# Side-chain swaps in a minibinder against a Clostridium tyrobutyricum DUF4878 protein

The starting design was an 88-residue minibinder modelled against a DUF4878 domain-containing protein from Clostridium tyrobutyricum.

Target sequence: MKGFDILIKNKKYILFVTIFIFTFVFTSCNKNTQNSNIDRNEIYTIVKESFLTQSGYSNEISKHMSEAVFNNINVYKVYSLNDKQYKKPVKINLDLKQKSQETKNGTTYENMIYSITIKDSQNKTISGSCDVPVKFTIQAANDTWYITNKEEPA

Starting binder sequence: MSLDEVVKILEEAQKEPKKISKEEAKEVLRILKEYGEEYVVSMVPISGSAVRIFRVKIDEMLKELGDDVKYVELRLEEDGLYVKPLGV

Co-folded model of the target and the binder:
């Protein structure tokens, strides 16, 4: 059984409790948490899972990104890895780096660079991409965040 | 081009990316095919330092080395020969 569900529940519970206590202290304006609640480590984790999952657009991922974004980053979708022509199991190596984050007019942009190498069961390269910059558009909503768009070179 | 010259190019490409003319690259690929290699890894630049990579047959790689290619950058890795066409 994967520990992924336990980790996500624990983060959401902690975030909920923290926001409740913090909001009580700031009775004048409770919206100071809109961009300050974006956890860069949580963004990295969800993006990495979305690249690599075989489980598709799960309920967990749907809390944090649109299906359009998921379909444009998930390696099984992007590289058609379920195609019978590939000797299975495939081996995927992802190098994902966070580069910078900026906020303009309440919208947050997360800049990353990724490299993907995909090899068949005989250790032969099928496909991949190297050093691709990608920018994710992130909106704060209530006490969480959501990726609405992705931009990368064609 | 002799086999000794191809081996020298490949040994250099194992150490660091090796830039050669399109004509030299075609000869290297032809000789590799004669000695039983079927595939190389094509590197397609997209912007800046970013590339897409995919495995291709040597015959398909030779077709990709067309009139708009002047040089080829070779890198020999454990899983094959990486071939990056360069224009201009």
């Amino acid at each position: 059984m994967k520990g992924f569900d336990i980790l996500i529940k624990n983060k959401k519970y902690i975030l909920f409790v923290t926001i409740f206590i913090f909001t009580f202290v700031f009775t004048s304006c409770n919206k100071n948490t809109q961009n300050s609640n974006i956890d860069r480590n949580e963004i990295y984790t969800i993006v990495k899972e979305s690249f690599l999952t075989q489980s598709g657009y799960s309920n967990e991922i749907s809390k944090h990104m649109s299906e359009a974004v998921f379909n444009n980053i998930n390696v099984y979708k992007v590289y058609s890895l379920n195609d019978k022509q590939y000797k299975k199991p495939v081996k995927i190596n992802l190098d994902l780096k966070q580069k910078s984050q900026e906020t303009k007019n309440g919208t947050t942009y997360e800049n990353m660079i990724y490299s993907i190498t995909i090899k068949d069961s005989q250790n032969k390269t099928i496909s991949g991409s190297c050093d691709v910059p990608v920018k994710f558009t992130i909106q704060a909503a209530n006490d969480t965040w959501y990726i609405t768009n992705k931009e990368e070179p064609a | 081009m002799s086999l000794d010259e191809v081996v020298k190019i490949l040994e250099e490409a194992q150490k660091e990316p090796k830039k050669i003319s399109k004509e030299e690259a075609k000869e290297v690929l032809r000789i590799l095919k004669e000695y039983g290699e079927e595939y190389v890894v094509s590197m397609v630049p997209i912007s800046g330092s970013a590339v897409r990579i995919f495995r291709v047959k040597i015959d398909e790689m030779l077709k990709e080395l067309g009139d708009d290619v002047k040089y080829v950058e070779l890198r020999l890795e454990e899983d094959g020969l990486y071939v990056k066409p360069l224009g201009v």

The binder laid its third strand alongside a target strand, with V51, I53 and R55 forming backbone hydrogen bonds to target C130, G128 and I126. Binder R52 hydrogen-bonded to target Y114 and S129 and formed a salt bridge with E152, while binder R55 paired with target D120. Binder A50 rested against target V132, S47 against target P153, and V41, D79 and Y82 gathered around target T125.

Every structure and every effect on binding described here came from computational prediction, and none was measured.

## V41A

The V41A swap, in the binder's second strand, left predicted binding essentially unchanged and was not kept. Alanine touched target T125 as valine had, suggesting that the branched side chain was dispensable. New contacts from binder Q14 to target Y13 and binder L76 to target I8 brought no net benefit.

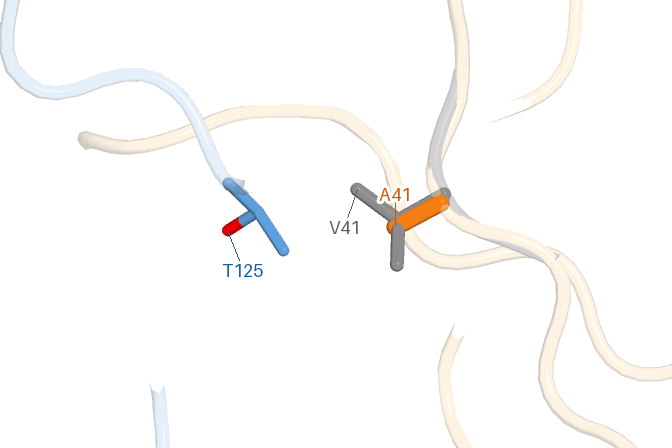
V41A beside target T125, with the old side chain in gray, the new one in orange and target residues in blue. These views use one predicted model apiece and draw its polar contacts as dashes; the description keeps to bonds found in a majority of the models.

## R52V

The R52V mutant was a far poorer predicted binder than the starting design. No reliable bound arrangement emerged. Valine suits a strand, but it lacks the length, charge and hydrogen-bond donors with which arginine engaged target Y114, S129 and E152.

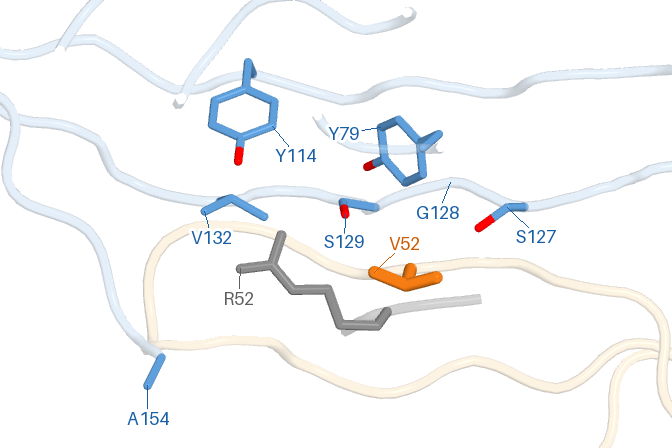
R52V laid onto the earlier design's pose, near target Y114, S129 and V132.

## R52G

Glycine at the same position, R52G, was computed to be strongly unfavorable, and the binder again could not be placed with confidence. Since both a branched hydrophobic residue and the absence of a side chain fared badly, the likeliest shared cause was the loss of arginine's polar contacts.

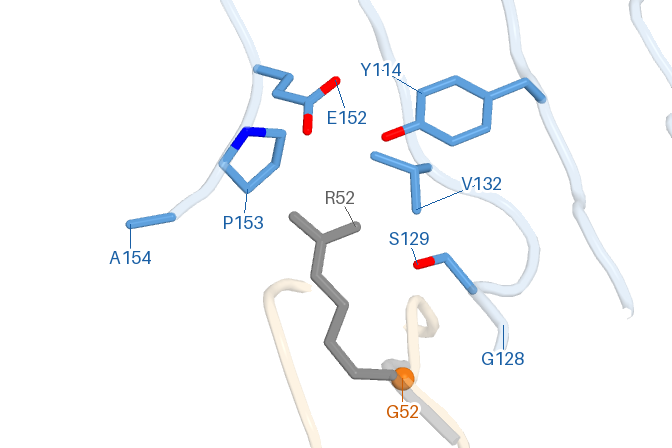
R52G laid onto the earlier design's pose, near target Y114, S129 and E152.

## S49R

The S49R swap was computed to be favorable, and this mutant became the best design so far. In the loop before the third strand, serine had only grazed target C130 and D131. Arginine lay against D131 and formed a salt bridge with it. That charge pairing probably outweighed the loss of a hydrogen bond from the binder's I53 backbone to target S127.

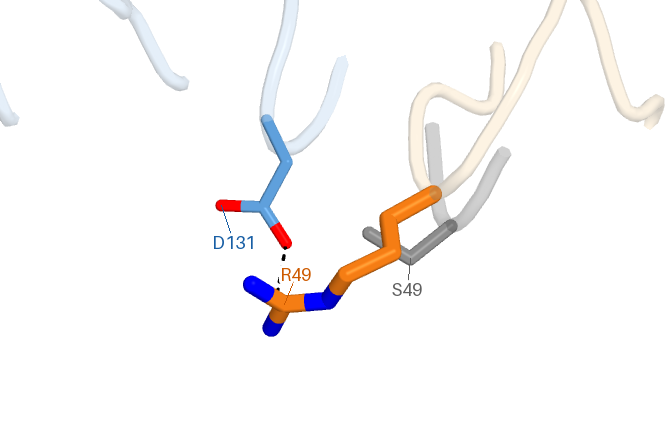
S49R beside target D131.

## E78M

Added to the S49R design, E78M gave a poorer predicted binder. The loop glutamate had touched target I19, whereas methionine touched V17, and neighboring binder D79 lost contact with target K119. A greasier side chain might seem suited to isoleucine and valine, but it appeared only to exchange one contact for another.

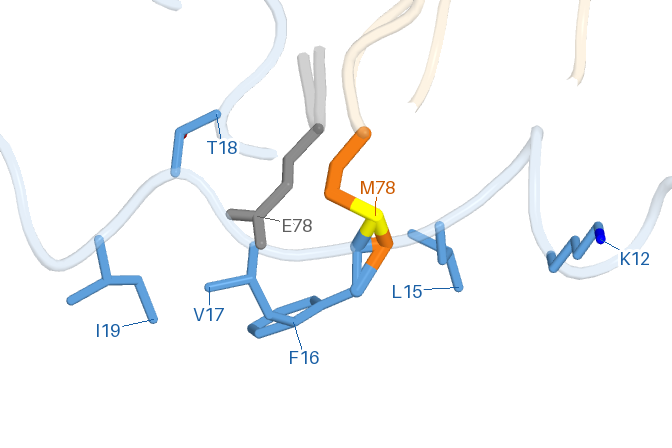
E78M near target V17 and I19.

## A50L

The A50L swap proved highly unfavorable in the computation, which yielded no dependable model of the complex. Alanine had fitted its methyl group against target V132, right beside the paired strands. Leucine may have been too bulky to occupy that spot while the backbones stayed together.

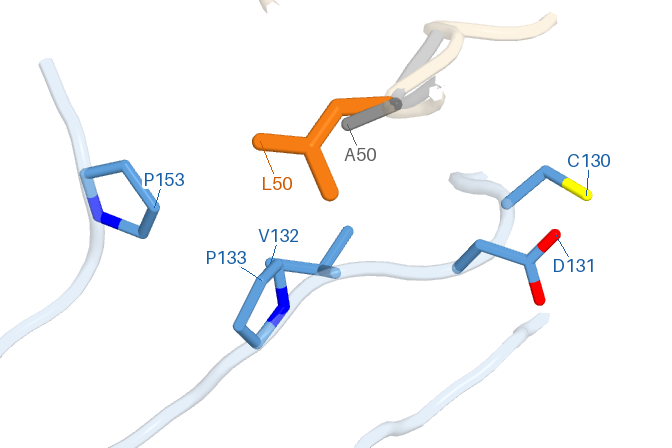
A50L near target V132, P133 and P153.

## F54K

The F54K mutant was a better predicted binder and took over as the best design so far, carrying S49R with it. Both side chains at this third-strand position merely brushed target I126 and S127, so direct contact did not explain the gain.

The changes lay nearby. Binder R55 and D79 gained hydrogen bonds to the backbone of target T125, and D79 settled against target K124. Meanwhile binder V41 left target T125, I53 stopped pressing against target S127, and R52 lost its bond to target Y114. The swap may have allowed a better fit around K124 and T125.

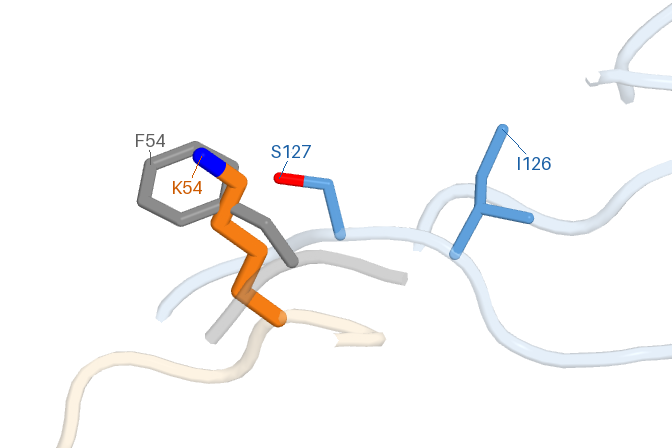
F54K beside target I126 and S127.

## E37D

Shortening a loop glutamate through E37D was computed to be unfavorable relative to the S49R and F54K design. Glutamate had leaned on target F4, but aspartate made no lasting contact, and binder R55 lost its bond to the target T125 backbone. The charge was unchanged, so reach probably mattered.

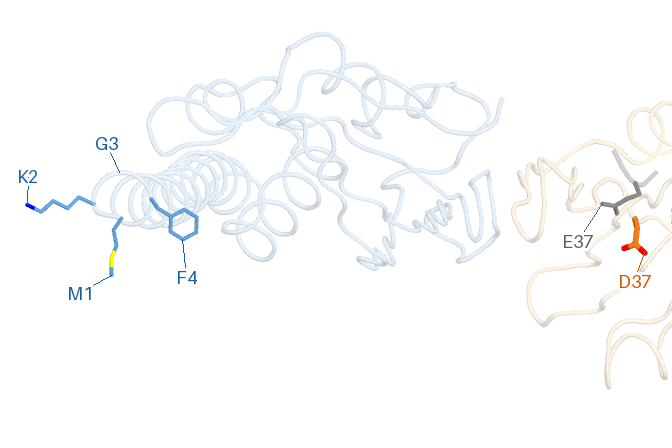
E37D near target M1, K2, G3 and F4.

## R75I

R75I, in the fourth strand, produced a poorer predicted binder. Neither residue consistently touched the target, yet the binder moved. Its I53 regained contact with target S127 and its R55 made a salt bridge with target D120, while its D79 lost target K124 and the T125 backbone. The effect seemed indirect, and the contacts did not reveal why the binder moved.

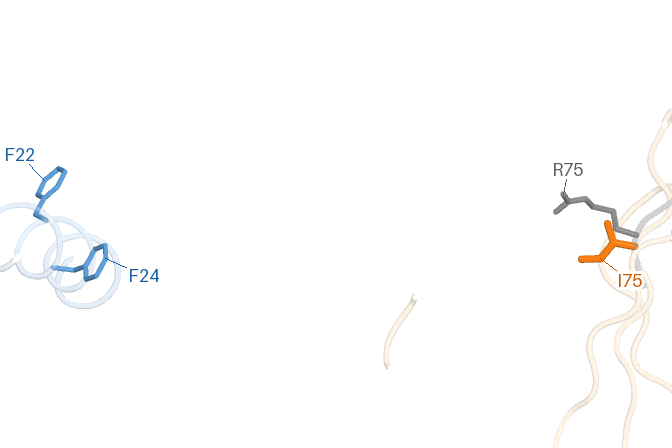
R75I with target F22 and F24.

## A50M

The A50M mutant was a much poorer predicted binder. Methionine kept the contact with target V132 and extended to P153, but the binder sat differently, with its I46 leaving P153 and its I53 meeting target C130. As with leucine, the added volume probably fitted badly, even in a flexible chain.

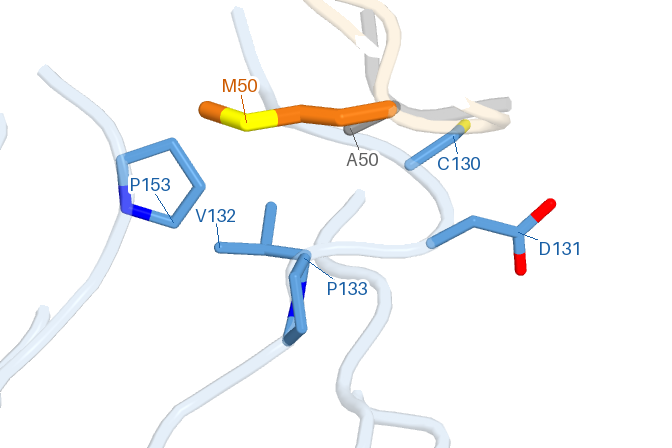
A50M near target C130, V132 and P153.

## G80F

The G80F swap was computed to be favorable and joined S49R and F54K in the best design so far. The loop glycine had made no persistent contact, whereas phenylalanine lay against target M1 and K124. An aromatic ring can cover both methionine and the hydrocarbon stem of lysine, which plausibly accounted for the gain. Binder V41 also returned to target T125, the I53 backbone regained its bond to target S127, and R52 bonded to the target P153 backbone.

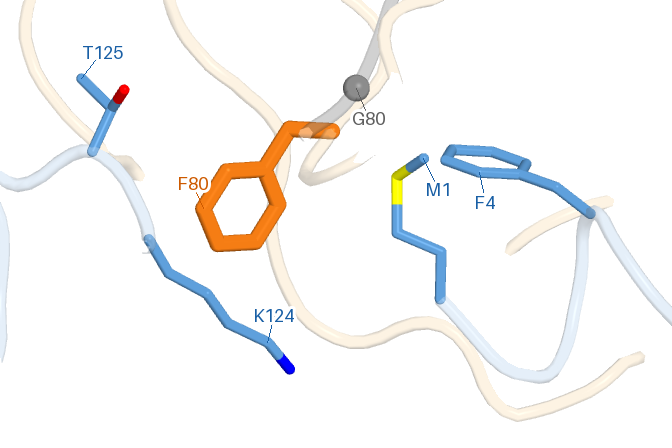
G80F near target M1, F4, K124 and T125.

## D4Q

Against this triple mutant, D4Q was computed to be roughly neutral and was not adopted. Aspartate in the binder's first helix had formed a salt bridge with target K11, and uncharged glutamine found no regular partner. That ion pair apparently contributed little, as is common where water competes for the charges.

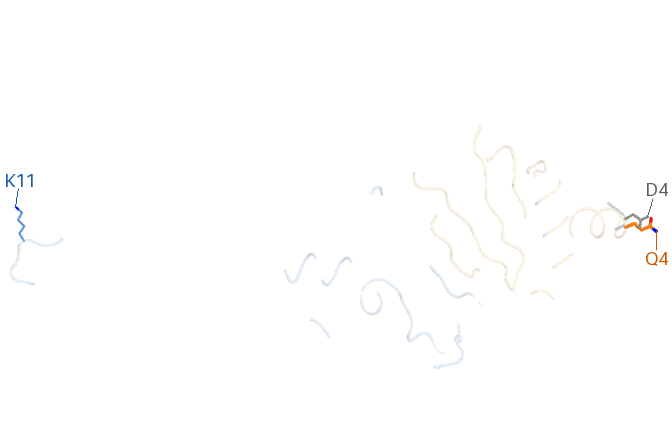
D4Q beside target K11.

## Y39Q

Y39Q made a far poorer predicted binder, with no trustworthy placement on the target. The second-strand tyrosine had hydrogen-bonded to target Q85. Glutamine can also form hydrogen bonds, so the result suggested a need for tyrosine's reach or its rigid ring, which might also support the binder's own fold.

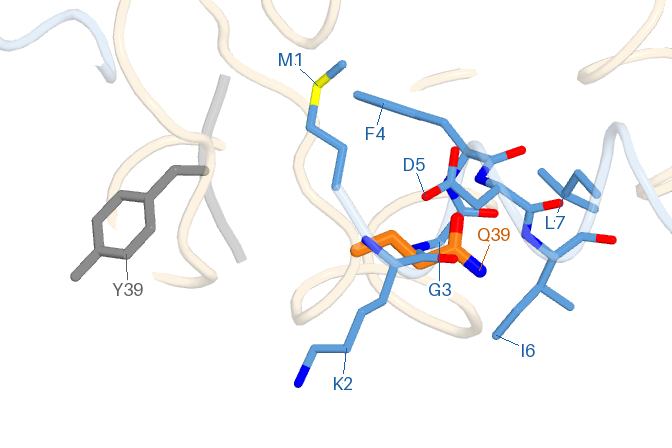
Y39Q laid onto the earlier design's pose, near target M1 through L7.

## Y82S

The Y82S swap was computed to be severely unfavorable, leaving the binding mode uncertain. From the fifth strand, tyrosine had hydrogen-bonded to target T125. Serine retains a hydroxyl but holds it close to the backbone, probably too far from that partner, and it also gives up the ring's bulk.

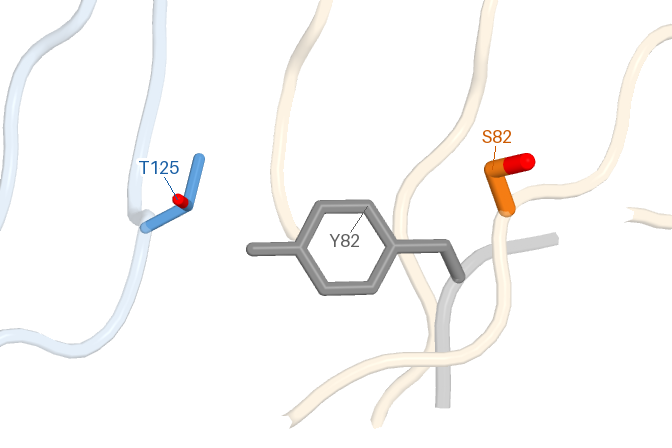
Y82S with target T125.

## A50F

With A50F, the design became a much poorer predicted binder. The ring touched target D131, P133 and P153 instead of V132. Binder I46 and R52 lost their contacts with P153, and binder V51 no longer rested against target C130. All three larger replacements for alanine had fared badly, consistent with a cramped site where added bulk disturbs neighboring interactions.

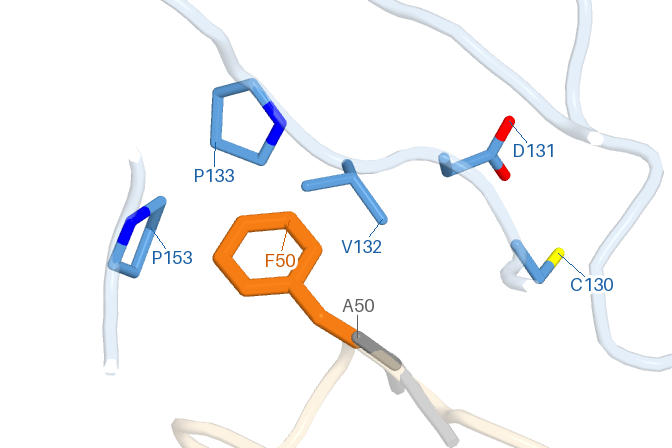
A50F near target D131, V132, P133 and P153.

## E78K

The charge reversal E78K made little difference to predicted binding and was set aside. By this stage glutamate only skimmed target M1, and lysine had no stable target contact. Charge here seemed unimportant, although the earlier methionine result, in a different background, cautioned against treating the position as wholly free.

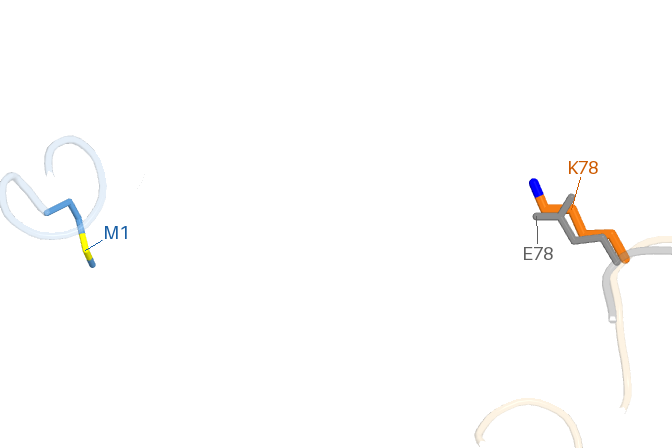
E78K near target M1.

## Y35F

The Y35F mutant was a comparable predicted binder and was not carried forward. From the second helix, either ring lay against target I6 and L7. Those hydrophobic partners evidently had no need of the hydroxyl.

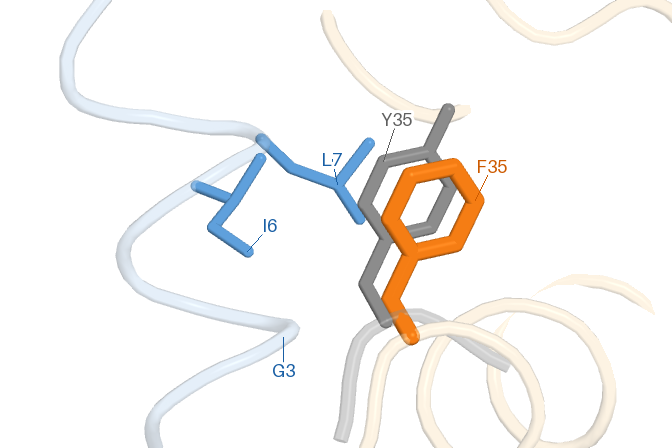
Y35F near target G3, I6 and L7.

## Q14K

Q14K, in the first helix, was computed to be about neutral, so glutamine stayed. Neither side chain maintained contact with the target, and the added positive charge apparently had nothing to engage.

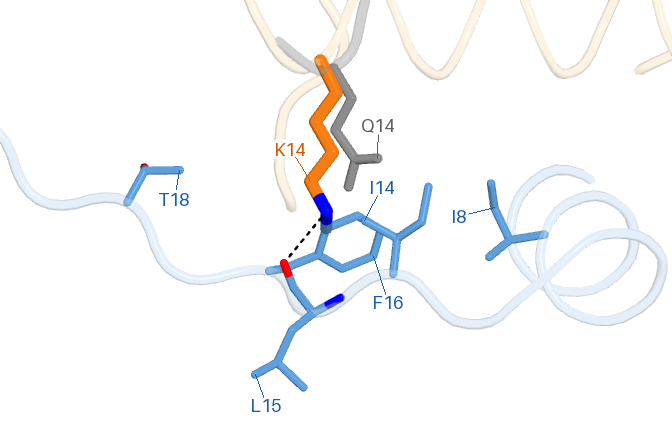
Q14K near target I8, I14, L15 and F16.

## What the predictions favor at this target

The best design overall combined S49R, F54K and G80F. It was a far better predicted binder than the starting design, and its interface was modelled with confidence.

Final binder sequence: MSLDEVVKILEEAQKEPKKISKEEAKEVLRILKEYGEEYVVSMVPISGRAVRIKRVKIDEMLKELGDDVKYVELRLEEDFLYVKPLGV

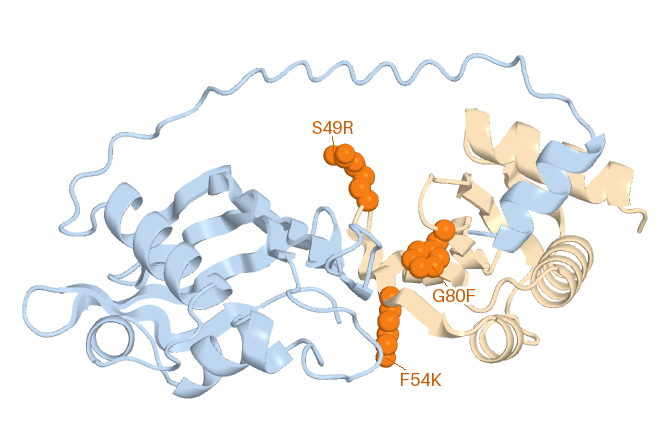
The final complex, with the target in pale blue, the binder in pale orange and the side chains that differ from the start as orange spheres.

The predictions favored a binder whose V51, I53 and R55 paired backbone to backbone with the target strand from I126 to C130. Around that pairing, they favored long positive side chains facing target acids: arginine at binder position 52 for E152 and S129, and at 49 for D131. Binder R55 met target D120 in the same way, though it was never swapped. Position 50 did best with small alanine against target V132, and lysine outperformed phenylalanine at 54, probably indirectly.

Further out, the models preferred an aromatic ring at binder position 80 against target M1 and K124, tyrosines at 39 and 82 reaching target Q85 and T125, and glutamate at 37 long enough to meet target F4. Hydrophobic binder residues I31, L32, L76 and L81 covered target F4 and L7 but went untested, while either tyrosine or phenylalanine served at 35.

The changes to avoid were added bulk at binder position 50, removal of R52, and shortening of Y39 or Y82, with smaller predicted penalties for E37D, R75I and E78M. The swaps tried at 4, 14 and 41 were tolerated but offered no computed advantage.